# Side-chain swaps in a minibinder against a DUF192 protein

The surface the binder covered was a largely hydrophobic patch, formed by a helical stretch and several neighboring loops of a DUF192 domain-containing protein from an Elusimicrobiota bacterium. The binder was a 64-residue miniprotein with two helices joined by a loop.

Target sequence: MAGFRSGRFSTLKNISRSTVVAERAWLARTIFQRIRGLLFAKPLDRGEALVIPSLAPQVHTFFMNYPIDVIFLNRDNCVVALEKLEPWRISRLYSKAVCAVELTQGAVAASQTQVGDKIEGFGSN

Starting binder: DEEEKKEEIEETIVLLIEQIKKSIKYLKKPDDEDNKEKKRQVKSVLIKTIKALVIVLEELEELQ

Structure prediction before any mutation:
Amino acid sequence: MAGFRSGRFSTLKNISRSTVVAERAWLARTIFQRIRGLLFAKPLDRGEALVIPSLAPQVHTFFMNYPIDVIFLNRDNCVVALEKLEPWRISRLYSKAVCAVELTQGAVAASQTQVGDKIEGFGSN
Amino acid sequence: DEEEKKEEIEETIVLLIEQIKKSIKYLKKPDDEDNKEKKRQVKSVLIKTIKALVIVLEELEELQ
């Protein structure tokens, strides 16, 4: 671990596939940041992610004109659901999910992420 | 610190109010076959937005 710096973001990895999910992932720490993340999809650049801890999270894309990818994680950081959320949609509700990860379109496919995979990077181990 | 938290709360309130306004504007549109499902979903988003606003307002009150 020598040579790594702590900072505002971290790299989000799919350790089941040995792939990178996002090179720059931010954690929504305050309840206000979580509210903003779930209710207001922020524009992200390629390689970016917003990690939103929230019980049974739902993400919506109302008033948007581009799709996003969303990964839903349980408390073991395992993928319970994946959605490509088209504009003007609200995601399904996943009662076992305790975190939603918002990503740019295509990030799930590029990382080969599947349901059941384990994700690390923010708040893991 | 307390000033920064208060500003973050106030900014969040503004965003929530704007989304409430947009949601209401959409719901005021006349019903048709193409927008019925979207209006139902916007109602769900509106409810969640109002609940979030209550939480944020309670946080602001506790700072005073």

All structures and outcomes here were computed, and none was measured. The starting binder could not be placed on the target with confidence. Each candidate carried one swap and was compared with the current lead, the best design up to that point.

## Candidate 1: Q41N

The flag on Q41N was for little or no change in predicted affinity. The swap shortened a side chain in the binder's second helix while keeping its amide. Neither version settled into a reliable position on the target, so there were no contacts to compare, and the starting design remained the current lead.

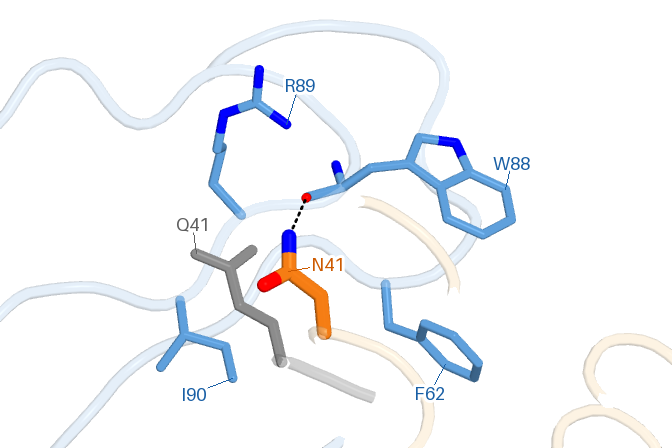
Q41N near target F62, W88, R89 and I90, with the old side chain in gray, the new one in orange and target residues in blue. In every panel, a dashed line is a polar contact in that particular model; the description keeps to bonds found in a majority of the models.

## Candidate 2: V42F

The predicted interaction between the target and the V42F variant was essentially unaffected. An aromatic ring in place of this second-helix valine offered more hydrophobic surface, but the binder's placement stayed uncertain, and the swap was dropped.

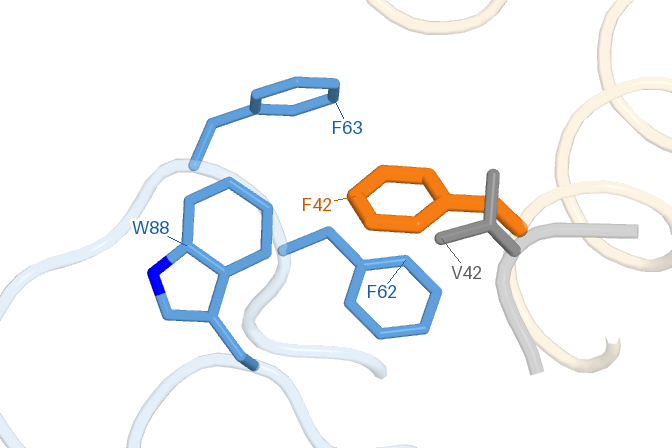
V42F with target F62, F63 and W88.

## Candidate 3: Q19F

With Q19F, predicted binding improved. The binder now took up a defined position, with the new first-helix phenylalanine lying against target F40, H60 and F63. A flat, nonpolar ring probably suited this aromatic cluster better than glutamine's polar amide, giving the helix an anchor. The candidate became the current lead.

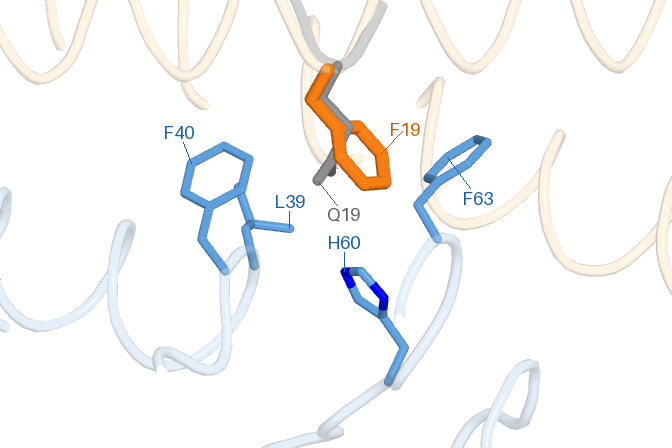
Q19F with target L39, F40, H60 and F63.

## Candidate 4: V56A

V56A was flagged as probably neutral for modelled affinity. Valine in the second helix had touched target F32, and alanine still did, although binder K5 lost its contact with that ring. A small nonpolar group seemed sufficient here, but it brought no advantage, and valine stayed.

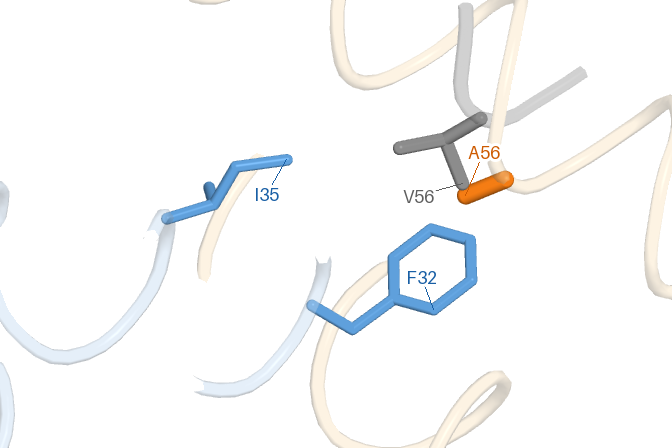
V56A with target F32 and I35.

## Candidate 5: L15W

The modelled interaction suffered in the L15W variant. Leucine in the first helix had rested against target R36 and F40, whereas with tryptophan the binder no longer had a dependable placement. The large, rigid indole probably could not fit where leucine had, one turn from binder F19. The current lead kept its leucine.

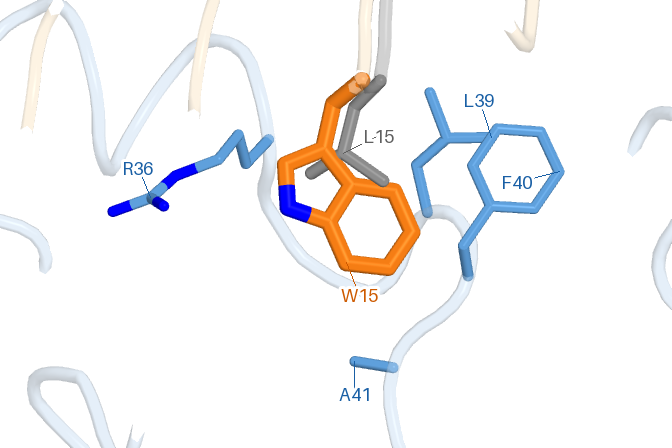
L15W with target R36, L39, F40 and A41.

## Candidate 6: K22A

For K22A, computed binding worsened. Both lysine and alanine at this first-helix position touched target F63, but lysine's long hydrocarbon stem can cover more of a ring than a methyl group can, which may explain the loss. Binder K5 also came away from target F32, though that had happened without penalty in V56A. Lysine was retained.

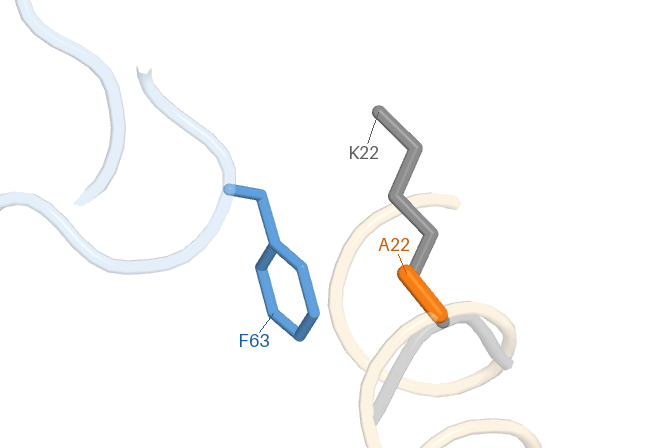
K22A with target F63.

## Candidate 7: D32T

The flag on D32T was for roughly unchanged predicted affinity. This binder position lay in the connecting loop, and neither aspartate nor threonine made a lasting contact with the target. Removing a charge away from the interface apparently mattered little, and the swap was not kept.

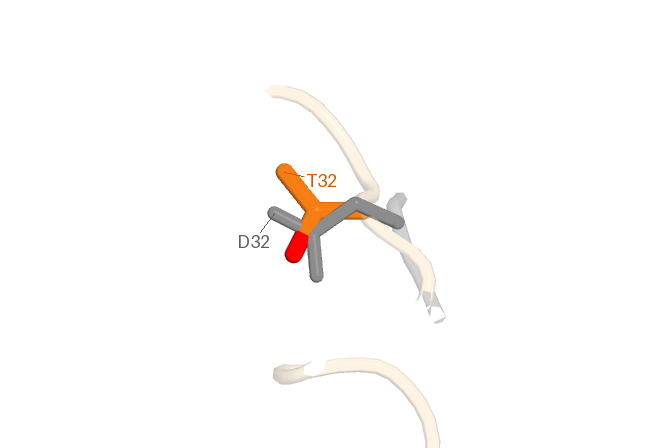
D32T, with no target residue close enough to be drawn.

## Candidate 8: K38T

The predicted interaction with the target benefited from K38T. Lysine in the second helix had leaned on target W88 and hydrogen-bonded to its backbone, but had also brought a positive charge close to target R89. Threonine kept the W88 contact while giving up both the hydrogen bond and the charge. Relief from repulsion plausibly outweighed the lost bond. The current lead now carried Q19F and K38T.

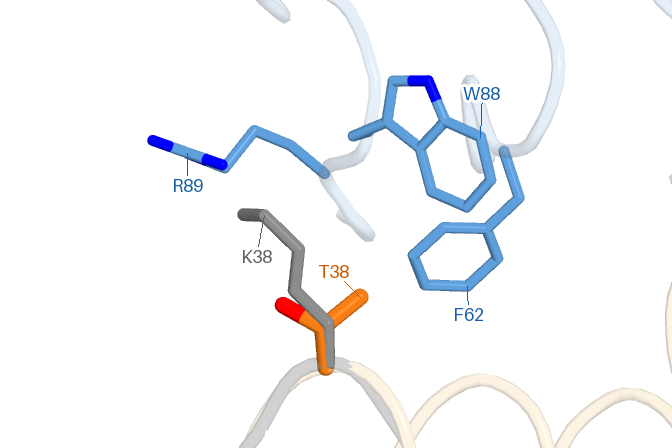
K38T with target F62, W88 and R89.

## Candidate 9: Q41M

With Q41M, modelled binding worsened. In the current lead, this glutamine sat against target F62 and I90, and methionine reached the same residues. A nonpolar chain of similar length might have seemed a natural match for them, and the contacts alone did not explain why it fared worse. Glutamine stayed.

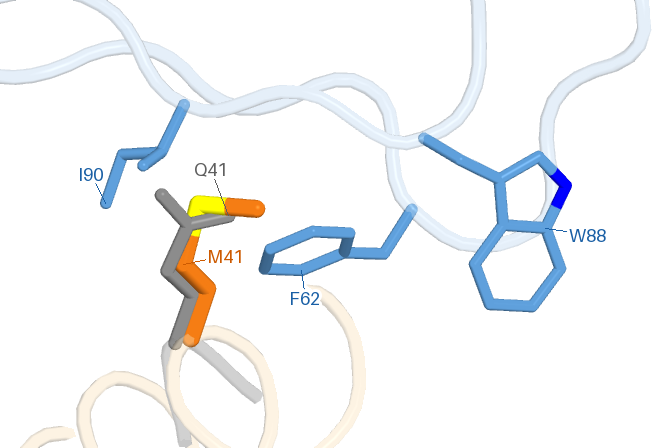
Q41M with target F62, W88 and I90.

## Candidate 10: Q41L

Q41L drew a flag for a predicted loss of affinity. Leucine, too, preserved the contacts with target F62 and I90. Since both a flexible and a branched hydrophobic chain had fallen short, glutamine's polar tip may have been useful, perhaps by facing water while its stem met the target. The current lead was unchanged.

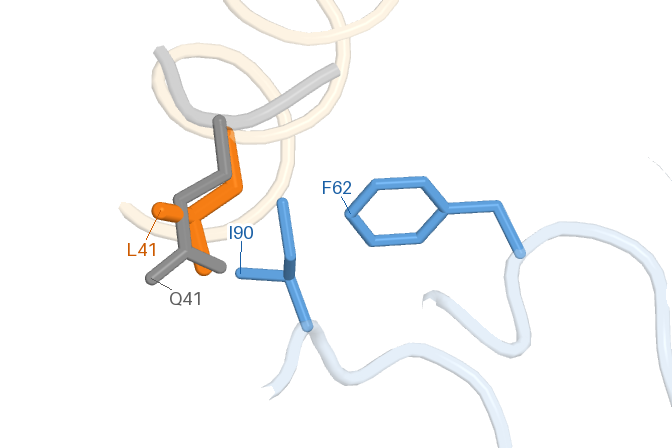
Q41L with target F62 and I90.

## Candidate 11: Q41N

The computed interaction suffered when Q41N was made on the current lead. Asparagine kept an amide and still touched target F62 and I90, so polarity alone was not enough. Taken with methionine and leucine, this suggested that the position needed both glutamine's reach and its polar end, and glutamine was kept. The same swap had been neutral in the starting design, presumably because there was no settled interface to disturb.

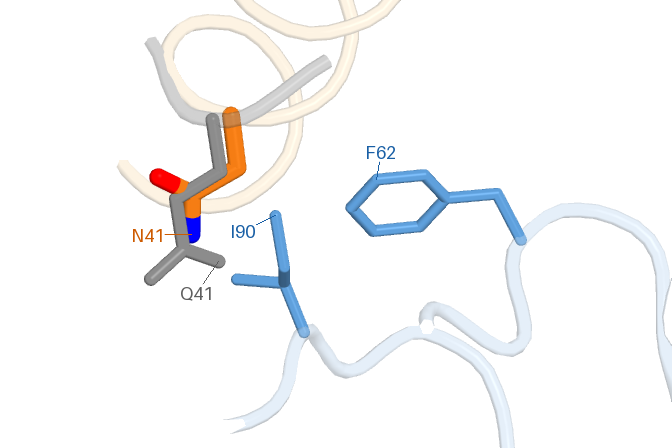
Q41N with target F62 and I90.

## Candidate 12: E59Q

For E59Q, predicted binding held about level. Glutamate and glutamine, near the end of the second helix, both lay against target F32, suggesting that the charge was not essential. Elsewhere, binder L16 moved from target F40 to I35, binder E8 lost contact with target T30, and binder T38 left target W88. The rearrangement yielded no net gain and was not carried forward.

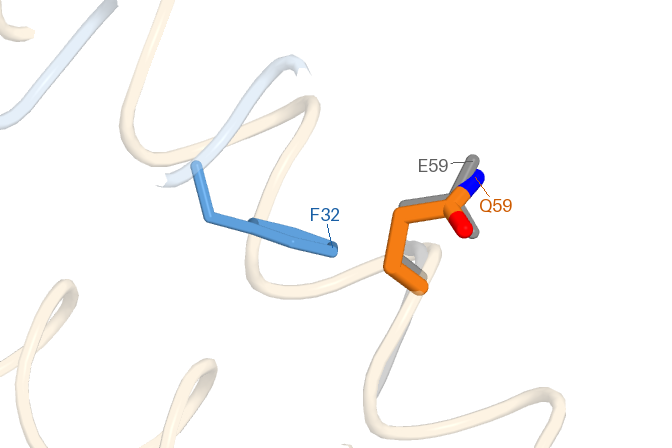
E59Q with target F32.

## Candidate 13: A52D

A52D was flagged for a predicted gain in affinity. Alanine in the second helix had touched target I35, and so did aspartate. A carboxylate is no obvious partner for isoleucine, so that contact did not account for the result.

The visible changes were in the first helix, where binder L16 traded target F40 for I35 and L39, and binder F19 also reached L39. The swap may have reseated the binder more snugly. Because L16 had moved toward I35 in E59Q without benefit, the L39 contacts were the likelier contributors. A52D joined the current lead.

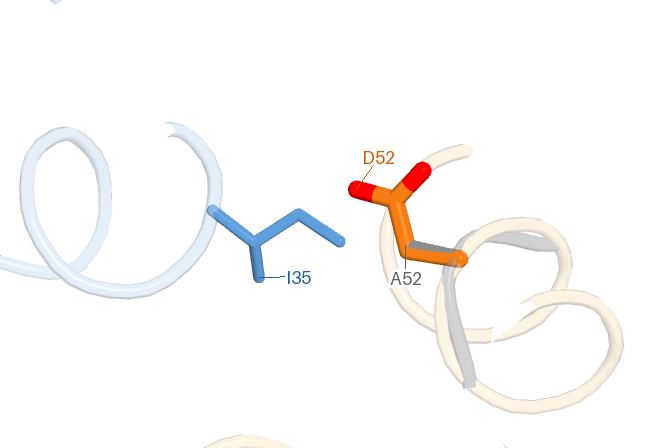
A52D with target I35.

## Candidate 14: I55V

The modelled interaction was practically unaffected in the I55V variant. Isoleucine in the second helix only grazed target I31, and the smaller valine did likewise. There was apparently little contact to lose, and the current lead stood.

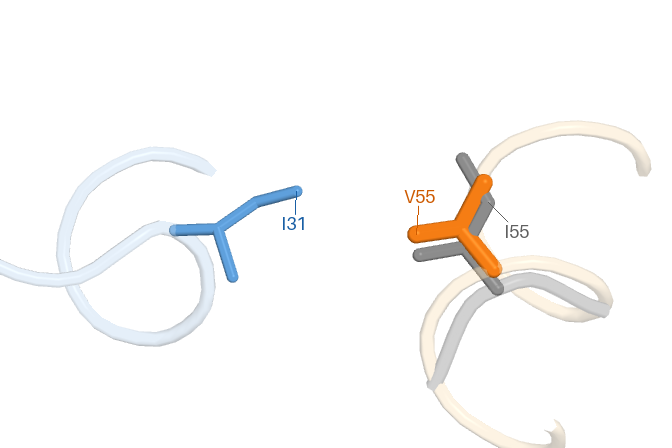
I55V with target I31.

## Candidate 15: E11D

With E11D, computed binding stayed much the same. Glutamate in the first helix had brushed target A2 and R36, while the shorter aspartate brushed only R36. Binder K5 also lost its contact with target F32. These contacts appeared to count for little, and the swap was set aside.

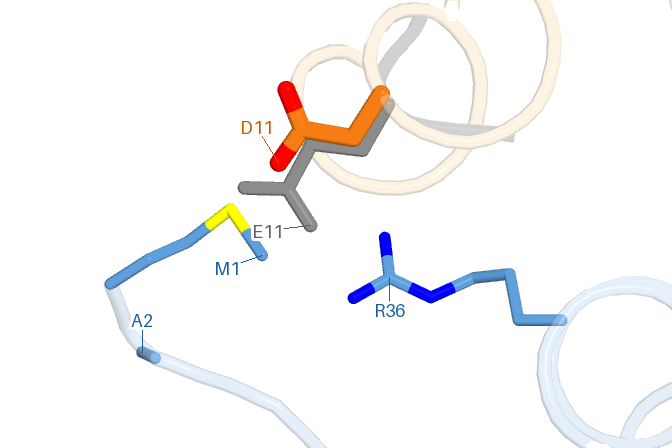
E11D with target M1, A2 and R36.

## Candidate 16: V56Q

The flag on V56Q was for lower predicted affinity. Glutamine kept valine's contact with target F32 and extended to I35, but touching more of the target did not help. It probably pushed a larger, polar group between hydrophobic side chains that offered its amide no partner. Alanine's earlier neutrality also fitted a site suited to small nonpolar residues. Valine remained.

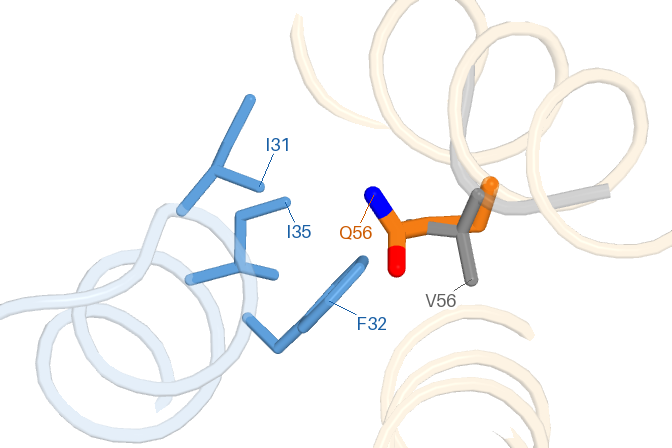
V56Q with target I31, F32 and I35.

## Candidate 17: I55F

The interaction between the target and the I55F variant was predicted to benefit. Where isoleucine had only skimmed target I31, phenylalanine sat firmly against both I31 and I35. The ring probably bridged a gap that neither isoleucine nor valine could fill. Binder E8 also gained a hydrogen bond to target Q33, and the swap was carried into the current lead.

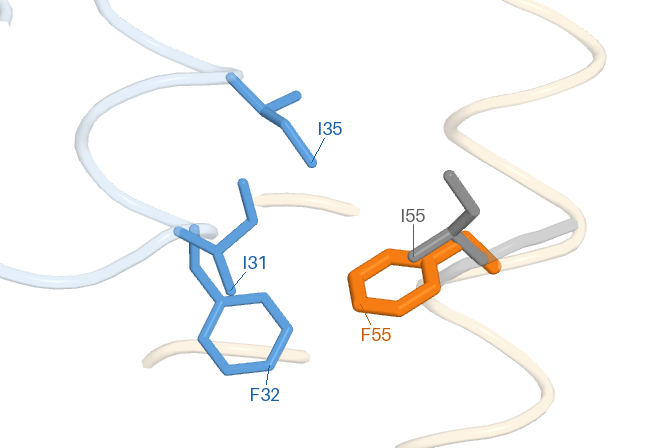
I55F with target I31, F32 and I35.

## Candidate 18: E11R

For E11R, modelled binding held roughly steady. The swap replaced a glancing contact with target R36 by a positive charge close to that arginine, and binder E8 lost its hydrogen bond to target Q33. Both changes looked unfavorable, so the contacts did not explain the tolerance. Together with E11D, the result suggested a peripheral position where side chains had room to adjust. Glutamate was kept.

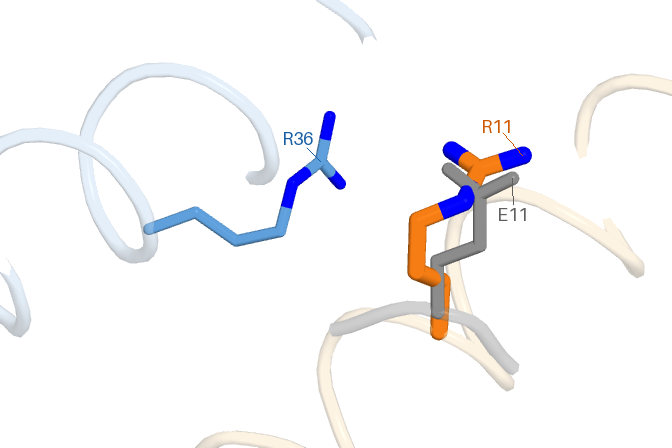
E11R with target R36.

## The resulting design

The best design overall was candidate 17, which combined Q19F, K38T, A52D and I55F. Its predicted binding was far better than that of the starting design, and its interface was modelled with confidence.

Final binder: DEEEKKEEIEETIVLLIEFIKKSIKYLKKPDDEDNKETKRQVKSVLIKTIKDLVFVLEELEELQ

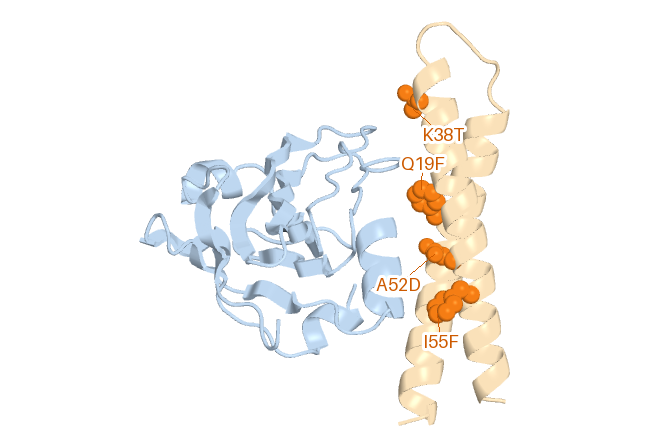
The whole final complex, with the target in pale blue, the binder in pale orange and side chains that differ from the start as orange spheres.

## What this target wanted from a binder

The predictions favored hydrophobic coverage of both the target's helical stretch and its aromatic loops. Binder position 19 called for a ring, with phenylalanine meeting target L39, F40, H60 and F63, while a phenylalanine at 55 covered target I31 and I35. Binder L15 fitted against target R36, and L16 against I35 and L39. Target F32 was surrounded by binder K5, E8, I9, V56 and E59, with a small nonpolar residue preferred at 56.

Along the target's loops, the models favored a long side chain at binder 22 against F63, a short, uncharged one at 38 against W88, and glutamine at 41 against F62 and I90. Aspartate at binder 52 was preferred to alanine, possibly for indirect reasons. Binder Y26, V42 and V45 added to the loop coverage, and binder E8 and T12 supplied hydrogen bonds in the region of target T30, Q33 and R36, though no swap tested these residues in a settled complex.

The things to avoid, by these predictions, were tryptophan's bulk at binder 15, trimming 22 to alanine, a positive charge at 38 beside target R89, a shorter or purely nonpolar residue at 41, and a long polar one at 56. Binder positions 11, 32 and 59 tolerated the changes tried. Added size was favored where a nonpolar side chain could reach uncovered hydrophobic surface, and it was disfavored where the existing residue already seemed to fit.